# A helical minibinder at the surface of TsaE

The starting design is a 94-residue minibinder that rests its second and third helices against TsaE, a tRNA threonylcarbamoyladenosine biosynthesis protein from the FCB group of bacteria. All structures and binding outcomes described here are computed predictions, and none comes from an experiment.

Target sequence: MSNRTITRVSSSPDQTHGFGRDLAAQIEPGDCVALTGDLGSGKTCFVQGVCAGLNVTDYVTSPTFVIVNEYEGVSPDGKQMPVYHFDLYRLGSPDELYEIGCDDLFYGEGVCLIEWADLGGDLIPDHAIDVHFVHVGEMVRNLTIES

Starting binder sequence: QRRRRSSSAYEGLSLEQLQSHVSRVLSRIREFVEANPNVSARERRQYLQMRIAFERNIEDREYLREMLEYLDNDLEGDLGRIAAATVDEILAER

This is the structural model for those sequences.
Amino acid sequence: MSNRTITRVSSSPDQTHGFGRDLAAQIEPGDCVALTGDLGSGKTCFVQGVCAGLNVTDYVTSPTFVIVNEYEGVSPDGKQMPVYHFDLYRLGSPDELYEIGCDDLFYGEGVCLIEWADLGGDLIPDHAIDVHFVHVGEMVRNLTIES
Amino acid sequence: QRRRRSSSAYEGLSLEQLQSHVSRVLSRIREFVEANPNVSARERRQYLQMRIAFERNIEDREYLREMLEYLDNDLEGDLGRIAAATVDEILAER
């Protein structure tokens, strides 16, 4: 039925943030967003945009000494739900995700935003919305969104 | 409402000191988690994640220094309170 690929071109952090906010309007409780792309490609900025669109009021930063940060957000339908921000950059193996009970989060009622998702291997849900970031110029990024 | 300690408070600590300090903080958190059956799933995940991070990076002095700073200043809730109090004890012993 619906394999959709959407491409966006960002020329600034504000545009990348805005694309994240736009995606948030389509997010439902239980969704996962799998983010891939090189360091500095805009993944965290995009996550901050999604979190803003879900009314997360916390200061959103990539986790440094934990794998996941947990916030409270509001779905487009007005329901409160947890928002989980993963950063897998320093993941030693997918087993570390499994040890913290990632399945409860990935397949639960919250929203998962997963930076460096390619490092999570088979644990990343097949139904995740994929967002891939590519540098195409000094300040220009292509975002490919596959849902 | 706790003021953030200056990063210079952690400078000059050897790898062995950092290993000992972080281990002591995590042991206090573990004791709380194990003694309190009402600890949330979130708090258990926070503890487990920090333990994994410590074990993986036990030979990385700069990582452990940054981790001690995180435990002192950035961990929230009951676990954060326990961590910060333990760091206060450690630094006062110097």
């Amino acid at each position: 039925m619906s394999n959709r690929t959407i491409t966006r071109v960002s020329s600034s952090p504000d545009q990348t943030h805005g694309f994240g906010r736009d995606l948030a309007a389509q997010i439902e409780p239980g969704d996962c967003v799998a983010l891939t792309g090189d360091l500095g490609s805009g993944k965290t900025c995009f996550v901050q945009g999604v979190c803003a669109g879900l009314n997360v009021t916390d200061y959103v930063t990539s986790p440094t000494f934990v794998i996941v940060n947990e916030y409270e957000g509001v779905s487009p339908d007005g329901k409160q739900m947890p928002v989980y921000h993963f950063d897998l950059y320093r993941l030693g193996s997918p087993d570390e995700l499994y040890e913290i009970g990632c399945d409860d989060l990935f397949y639960g009622e919250g929203v998962c935003l997963i930076e460096w998702a390619d490092l999570g291997g088979d644990l990343i849900p097949d139904h995740a919305i994929d967002v891939h970031f590519v540098h195409v110029g000094e300040m220009v990024r292509n975002l490919t969104i596959e849902s | 409402q706790r003021r953030r300690r200056s990063s210079s408070a952690y400078e000059g600590l050897s790898l062995e000191q950092l290993q000992s300090h972080v281990s002591r903080v995590l042991s206090r958190i573990r004791e709380f988690v194990e003694a309190n059956p009402n600890v949330s799933a979130r708090e258990r995940r926070q503890y487990l994640q920090m333990r994994i991070a410590f074990e993986r990076n036990i030979e990385d002095r700069e990582y452990l220094r940054e981790m001690l700073e995180y435990l002192d200043n950035d961990l929230e809730g009951d676990l954060g309170r326990i961590a910060a109090a333990t760091v206060d004890e450690i630094l006062a012993e110097r």

Binder helix 2 makes the more varied contacts. At one end, R42 and R45 meet target E70. In the middle, Q49 hydrogen-bonds to the backbone of target I67 and V68, and at the far end R56 forms a salt bridge with target E96. From binder helix 3, Y63, E66, M67 and Y70 gather around F65, on a target loop.

Each trial is made from, and compared with, the best design so far, called the current lead.

## The F65 loop and the E70 strand

Trial 1 changes A to L at position 53, in helix 2, and is expected to enhance affinity. Alanine only grazes target F65, whereas leucine lies against F65, V66 and I67. The longer side chain probably fills space beside this nonpolar loop. Binder Y63 also gains a hydrogen bond to the backbone of target T64. The variant becomes the current lead.

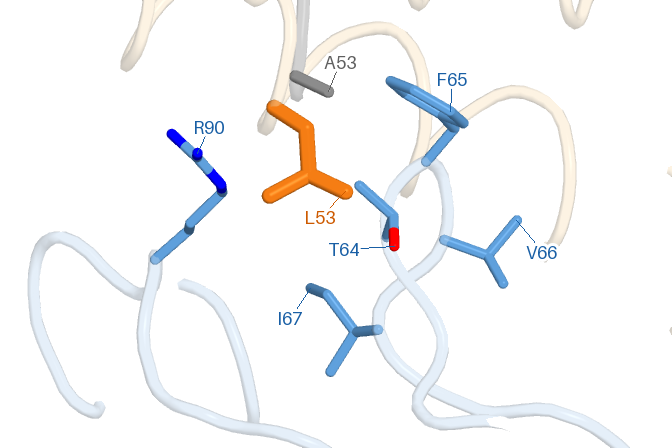
A to L at position 53, with the old side chain gray, the new one orange, and target T64, F65, V66, I67 and R90 blue. The close-ups each come from a single predicted structure, whose polar contacts are dashed; a bond that most other predictions lack is treated as absent in the text.

Trial 2 combines M to Q at position 50, in helix 2, with M to I at position 67, in helix 3. The pair is predicted to be very harmful. In the current lead, M50 brushes target F65 and V66, and M67 rests on F65. The variant cannot be placed reliably on the target, so its contacts are unknown. Added polarity or a branched side chain could each disturb the fit, and neither substitution is kept.

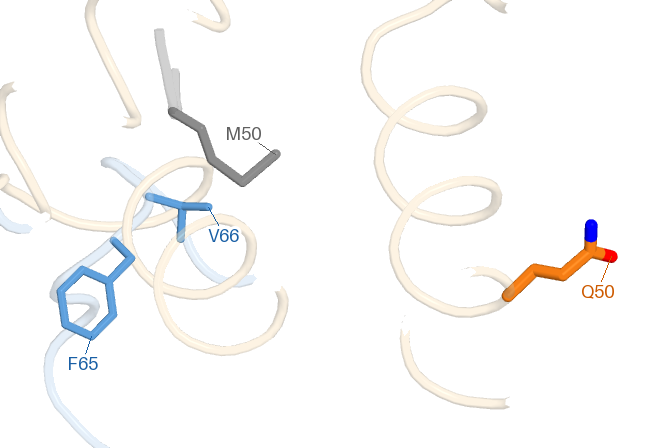
M to Q at position 50 near target F65 and V66, with the variant superimposed on the earlier design's pose.

Trial 3 makes two substitutions, R to S at position 42, in helix 2, and M to F at position 67, and is expected to enhance affinity greatly. Serine replaces the arginine's salt bridge and packing at target E70 with a hydrogen bond. Phenylalanine contacts target F65, as methionine does. Pairing two aromatic rings is a plausible source of the gain, although the effects of the substitutions cannot be separated. Both are carried forward.

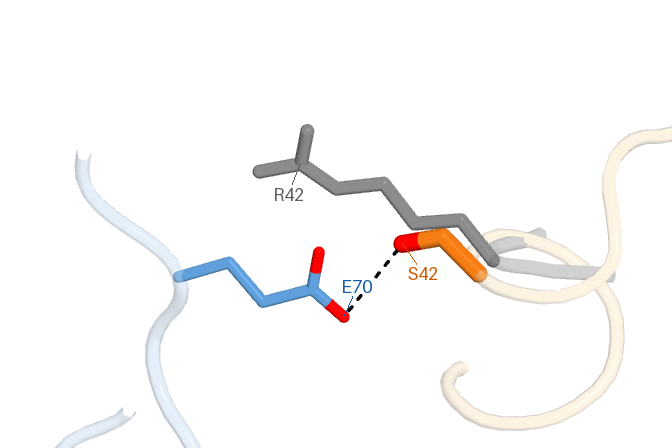
R to S at position 42, beside target E70.

## Between T64 and R90

In trial 4, Y to K at position 63, in helix 3, is expected to reduce affinity sharply. The tyrosine hydrogen-bonds to the backbone of target T64 and lies against F65 and R90. Lysine touches T64 and F65, but loses the hydrogen bond and brings a positive charge close to R90. Binder N57 also loses its hydrogen bond to that arginine. Repulsion and lost bonding probably both contribute, and the tyrosine stays.

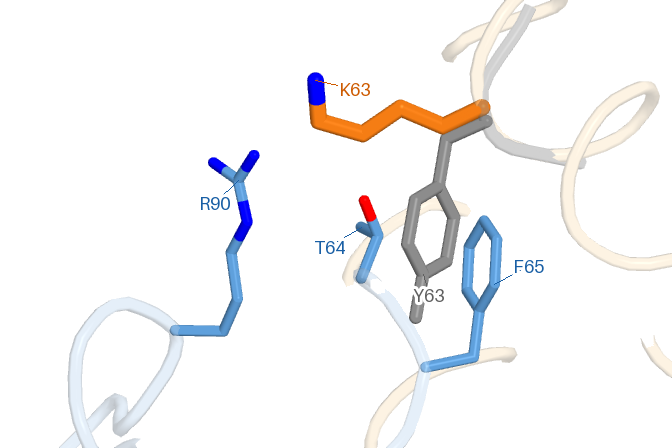
Y to K at position 63, with target T64, F65 and R90.

Trial 5 pairs M to F at position 50 with Y to E at position 63 and is predicted to be harmful. Each new residue finds a partner: phenylalanine meets target V66, and glutamate forms a salt bridge with target R90. However, the tyrosine's contacts with target T64 and F65 disappear, and binder L53 parts from target V66 and I67. The new contacts apparently do not repay these losses, so the current lead stands.

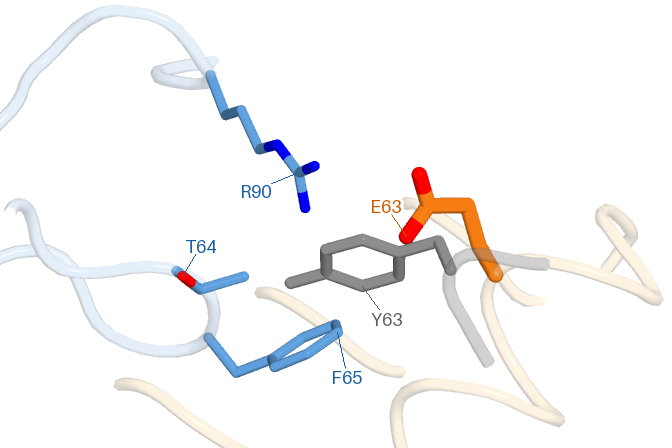
Y to E at position 63, with target T64, F65 and R90.

## The stretch from F65 to V68

Trial 6, with R to Y at position 45 and L to R at position 53, both in helix 2, is predicted to be very harmful. Tyrosine gives up the salt bridge to target E70, while adding contact with V68 and a hydrogen bond to the I100 backbone. The new arginine leaves target F65 and V66, bonding instead to E96 and the R90 backbone. Binder Q49 also loses packing against target I67 and I100. New polar bonds seem a poor exchange for this nonpolar contact, though either substitution could be responsible. Both are dropped.

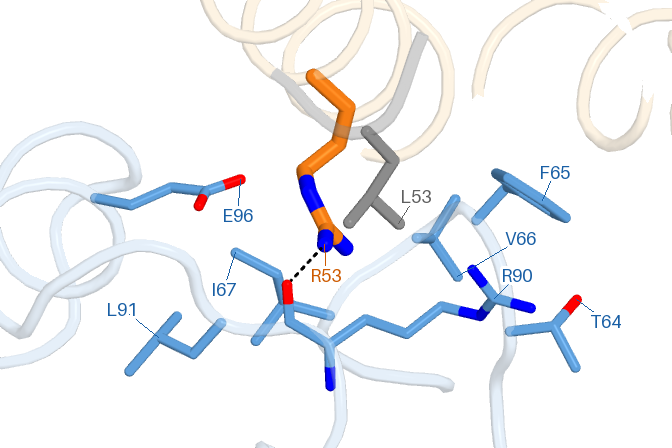
L to R at position 53, among target residues including F65, V66, I67, R90 and E96.

Trial 7 changes L to N at position 53 and is expected to reduce affinity greatly. Asparagine hydrogen-bonds to the backbone of target F65 but loses the leucine's packing across F65, V66 and I67. Because the two side chains are similar in size, the result suggests that nonpolar character is what matters here. Leucine is retained.

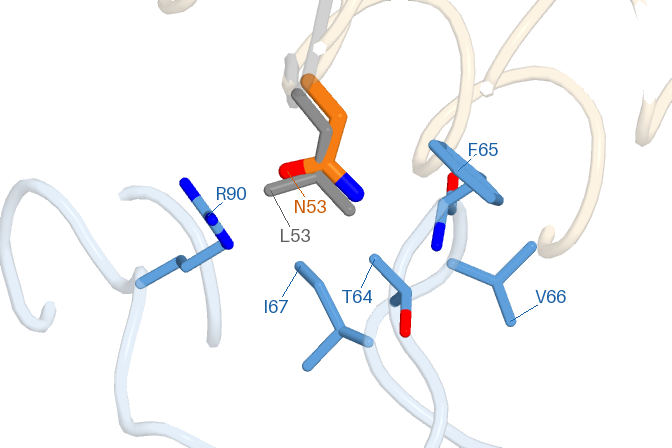
L to N at position 53, with target T64, F65, V66, I67 and R90.

Trial 8 joins Q to H at position 49, in helix 2, with F to W at position 67, a combination predicted to be very harmful. Histidine keeps the glutamine's hydrogen bond to the backbone of target I67 but not the one to V68. Tryptophan still contacts target F65. A rigid imidazole may match the backbone less well than a flexible amide, and the larger ring at position 67 may also carry a cost. Neither is adopted.

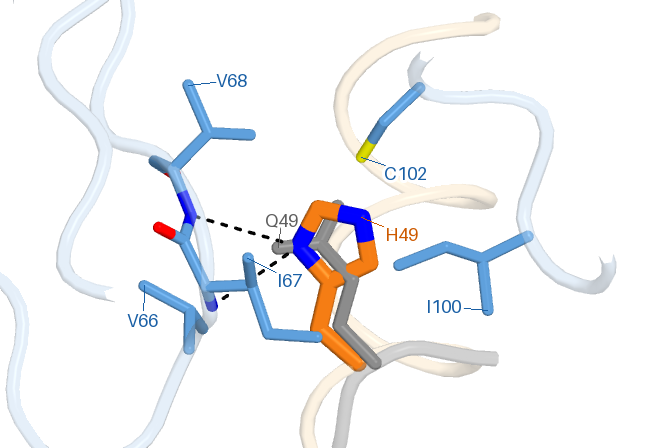
Q to H at position 49, with target V66, I67, V68, I100 and C102.

## Around F65, I100 and R90

In trial 9, E to G at position 66, in helix 3, is predicted to be helpful. Glutamate lies against target F65, while glycine hardly reaches it. The contacts do not explain the gain, and glycine usually makes a helix less stable. Removing a charge from beside the aromatic ring is one possible benefit. This variant becomes the current lead.

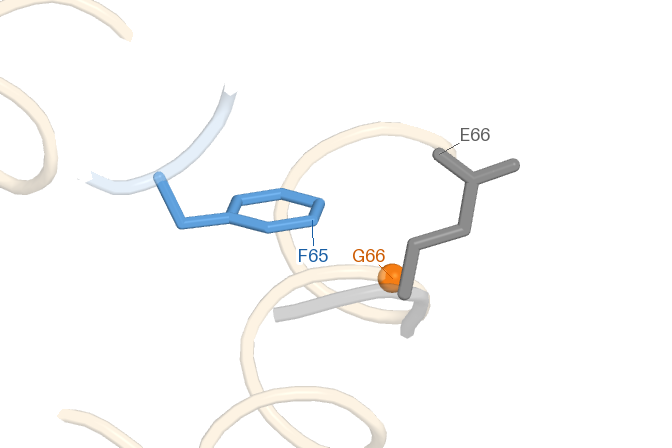
E to G at position 66, beside target F65.

Trial 10 alters neighbors in helix 2, L to Y at position 48 and Q to I at position 49, and is expected to reduce affinity sharply. Tyrosine makes fuller contact with target I100 than leucine does. Isoleucine preserves packing against target V66, I67 and I100, but its side chain cannot hydrogen-bond to the backbone of I67 and V68. As in trial 8, the result points to the value of the glutamine's bonds without isolating them. The current lead is unchanged.

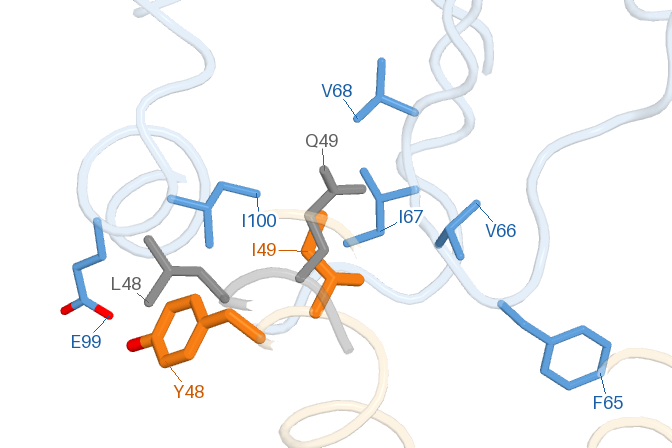
Q to I at position 49 and L to Y at position 48, with target F65, V66, I67, V68, E99 and I100.

Trial 11, N to D at position 57 in helix 2, is predicted to be harmless, with affinity about the same. A hydrogen bond to target R90 becomes a salt bridge. The added attraction may be offset by the cost of stripping water from a charged group. The current lead keeps its asparagine.

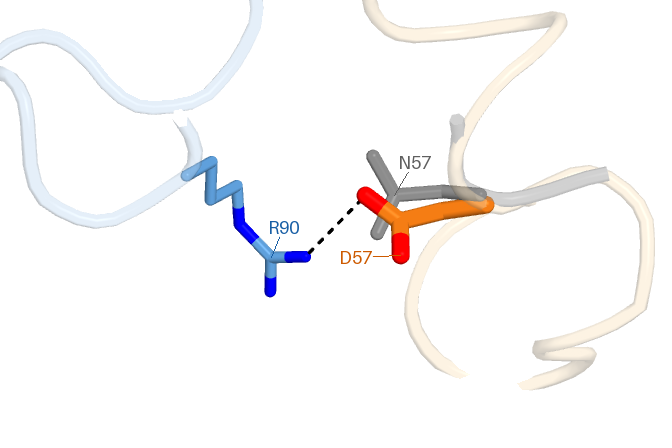
N to D at position 57, beside target R90.

Trial 12 makes the substitution F to W at position 67 alone, and it is predicted to be very harmful. Both rings contact target F65, and the only loss is between binder Q49 and target I100, so the contacts explain little. The bulkier indole may shift how the helices sit. Phenylalanine stays, and the result shows that the outcome of trial 8 cannot simply be assigned to its histidine.

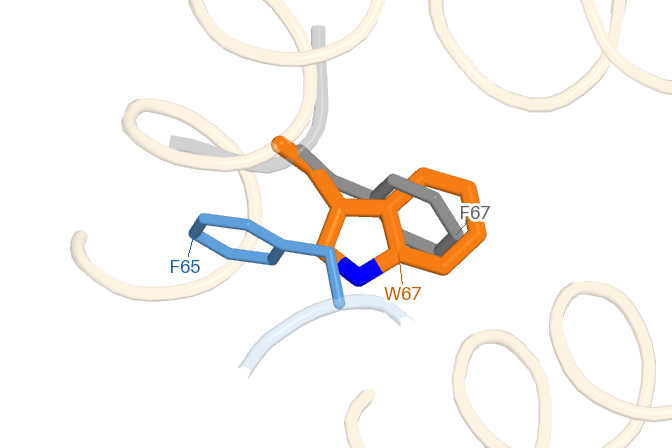
F to W at position 67, beside target F65.

In trial 13, M to L at position 50 is expected to reduce affinity. In the current lead, the methionine rests against target V66, whereas leucine only skims F65. Binder Y70 picks up contact with V66, but binder Q49 loses target I100. A slender, unbranched side chain may reach this loop more easily, and methionine is kept.

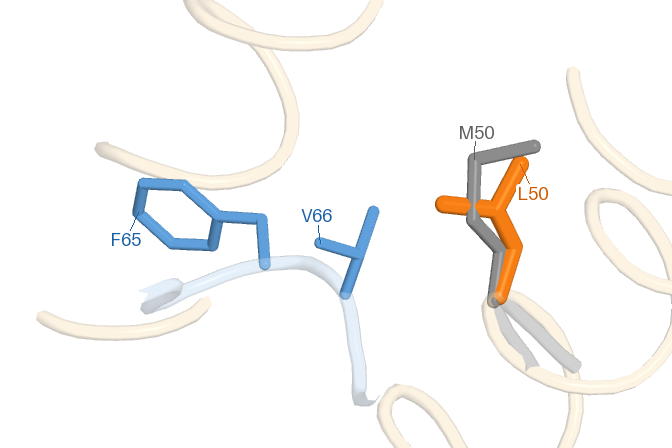
M to L at position 50, with target F65 and V66.

## The E96 to I100 helix and the neighboring loops

Trial 14 combines R to M at position 51 with N to L at position 57, both in helix 2, and is predicted to be harmful. The arginine's salt bridge to target E99 is lost, and methionine finds no lasting partner. Leucine cannot reproduce the asparagine's hydrogen bond to target R90 and scarcely meets it. Nonpolar groups seem ill suited to these charged neighbors, though each one's share of the loss is unknown. Neither is carried forward.

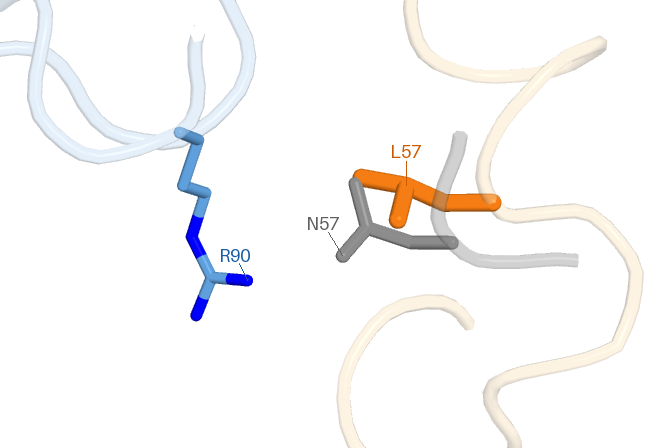
N to L at position 57, beside target R90.

Trial 15 brings together S to R at position 42 and I to L at position 52, both in helix 2, and is expected to enhance affinity. Arginine, the starting residue, leans on target E70 in place of the serine's hydrogen bond. Leucine keeps contact with target E96 and also reaches I100. Nearby, binder Q49 gains target C102, while binder R45 loses I100. Moving the side-chain branch outward at position 52 may improve the fit, but the arginine could contribute too. Both enter the current lead.

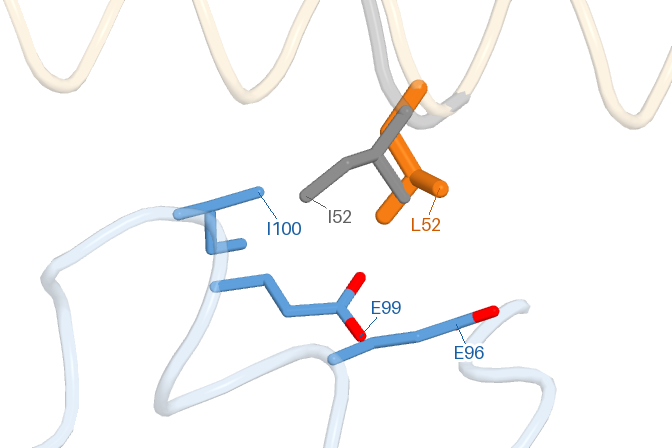
I to L at position 52, with target E96, E99 and I100.

Trial 16 pairs L to M at position 52 with F to W at position 67 and is expected to reduce affinity greatly. Methionine keeps target I100 and trades E96 for I67, while tryptophan remains against target F65. Since tryptophan alone is predicted to be very harmful in trial 12, this result says little about the methionine. Both are set aside.

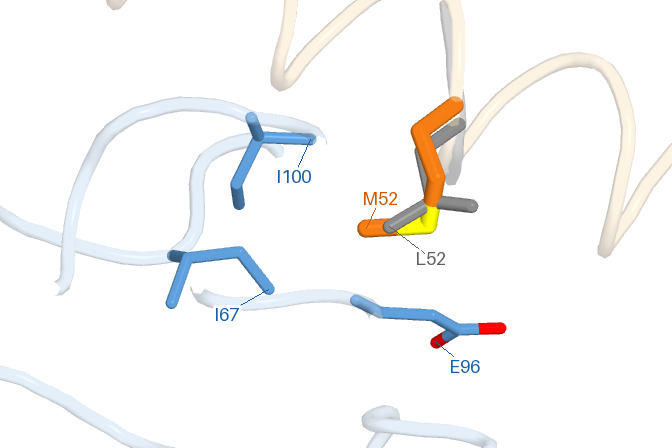
L to M at position 52, with target I67, E96 and I100.

In trial 17, Y to M at position 63 is predicted to be very harmful. Methionine still lies against target F65 and R90, but the hydrogen bond to the T64 backbone is gone, and binder Q49 loses target C102. No charge is introduced, so the loss suggests that tyrosine's hydroxyl, its ring or both are important in themselves. Tyrosine is retained.

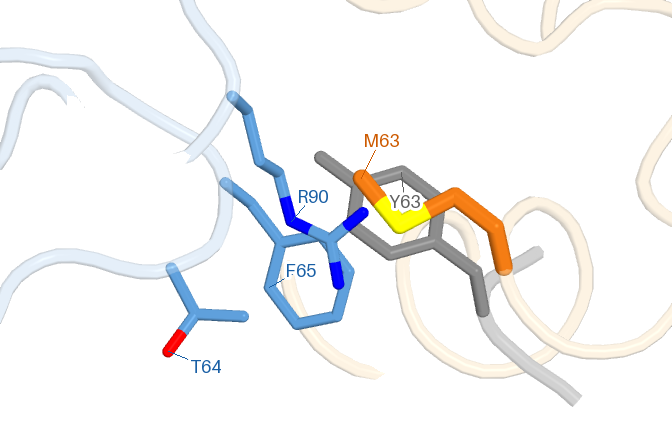
Y to M at position 63, with target T64, F65 and R90.

Trial 18 changes L to E at position 48 and Y to E at position 63, and is expected to reduce affinity sharply. In the current lead, L48 contacts target I100, and Y63 engages target T64, F65 and R90. The variant has no dependable modelled placement, so any explanation is tentative. Setting charges beside nonpolar surface at two sites may be too costly. Neither substitution is kept.

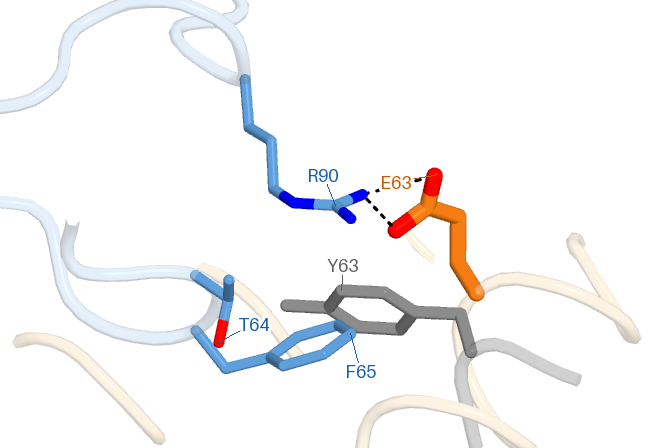
Y to E at position 63, shown with target T64, F65 and R90.

## The whole interface

The best design overall is the one from trial 15: QRRRRSSSAYEGLSLEQLQSHVSRVLSRIREFVEANPNVSARERRQYLQMRLLFERNIEDREYLRGFLEYLDNDLEGDLGRIAAATVDEILAER

It differs from the start by I to L at position 52, A to L at position 53, E to G at position 66 and M to F at position 67. Together these substitutions are expected to enhance affinity greatly, and the interface is modelled with confidence.

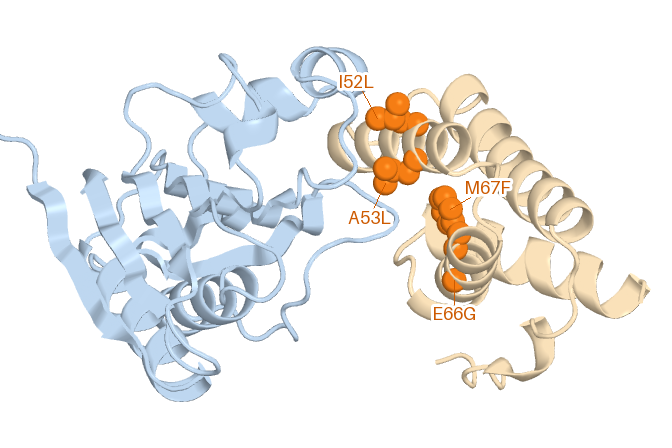
The final complex, with the target pale blue, the binder pale orange and the side chains that differ from the start as orange spheres.

The predictions favor a binder that surrounds target F65 with nonpolar and aromatic side chains: leucine at position 53, phenylalanine at 67 and tyrosine at 63, which also bonds to the target's T64 backbone. Binder Y70 completes this group, though it is never varied. Nearby, methionine is preferred to leucine at position 50, and glycine to glutamate at 66.

Along helix 2, the favored design uses glutamine at position 49 to bond to the backbone of target I67 and V68, with leucines at 48 and 52 covering target I100. Polar side chains meet the charged surroundings: binder R45 pairs with target E70, binder R56 pairs with target E96, and either asparagine or aspartate at position 57 suits target R90.

The predictions most clearly disfavor a polar residue at binder position 53, tryptophan at 67 and replacement of the tyrosine at 63. Paired substitutions also caution against replacing Q49 or making positions 51 and 57 both nonpolar. In these models, a new hydrogen bond or salt bridge does not make up for lost packing against the target's F65 loop.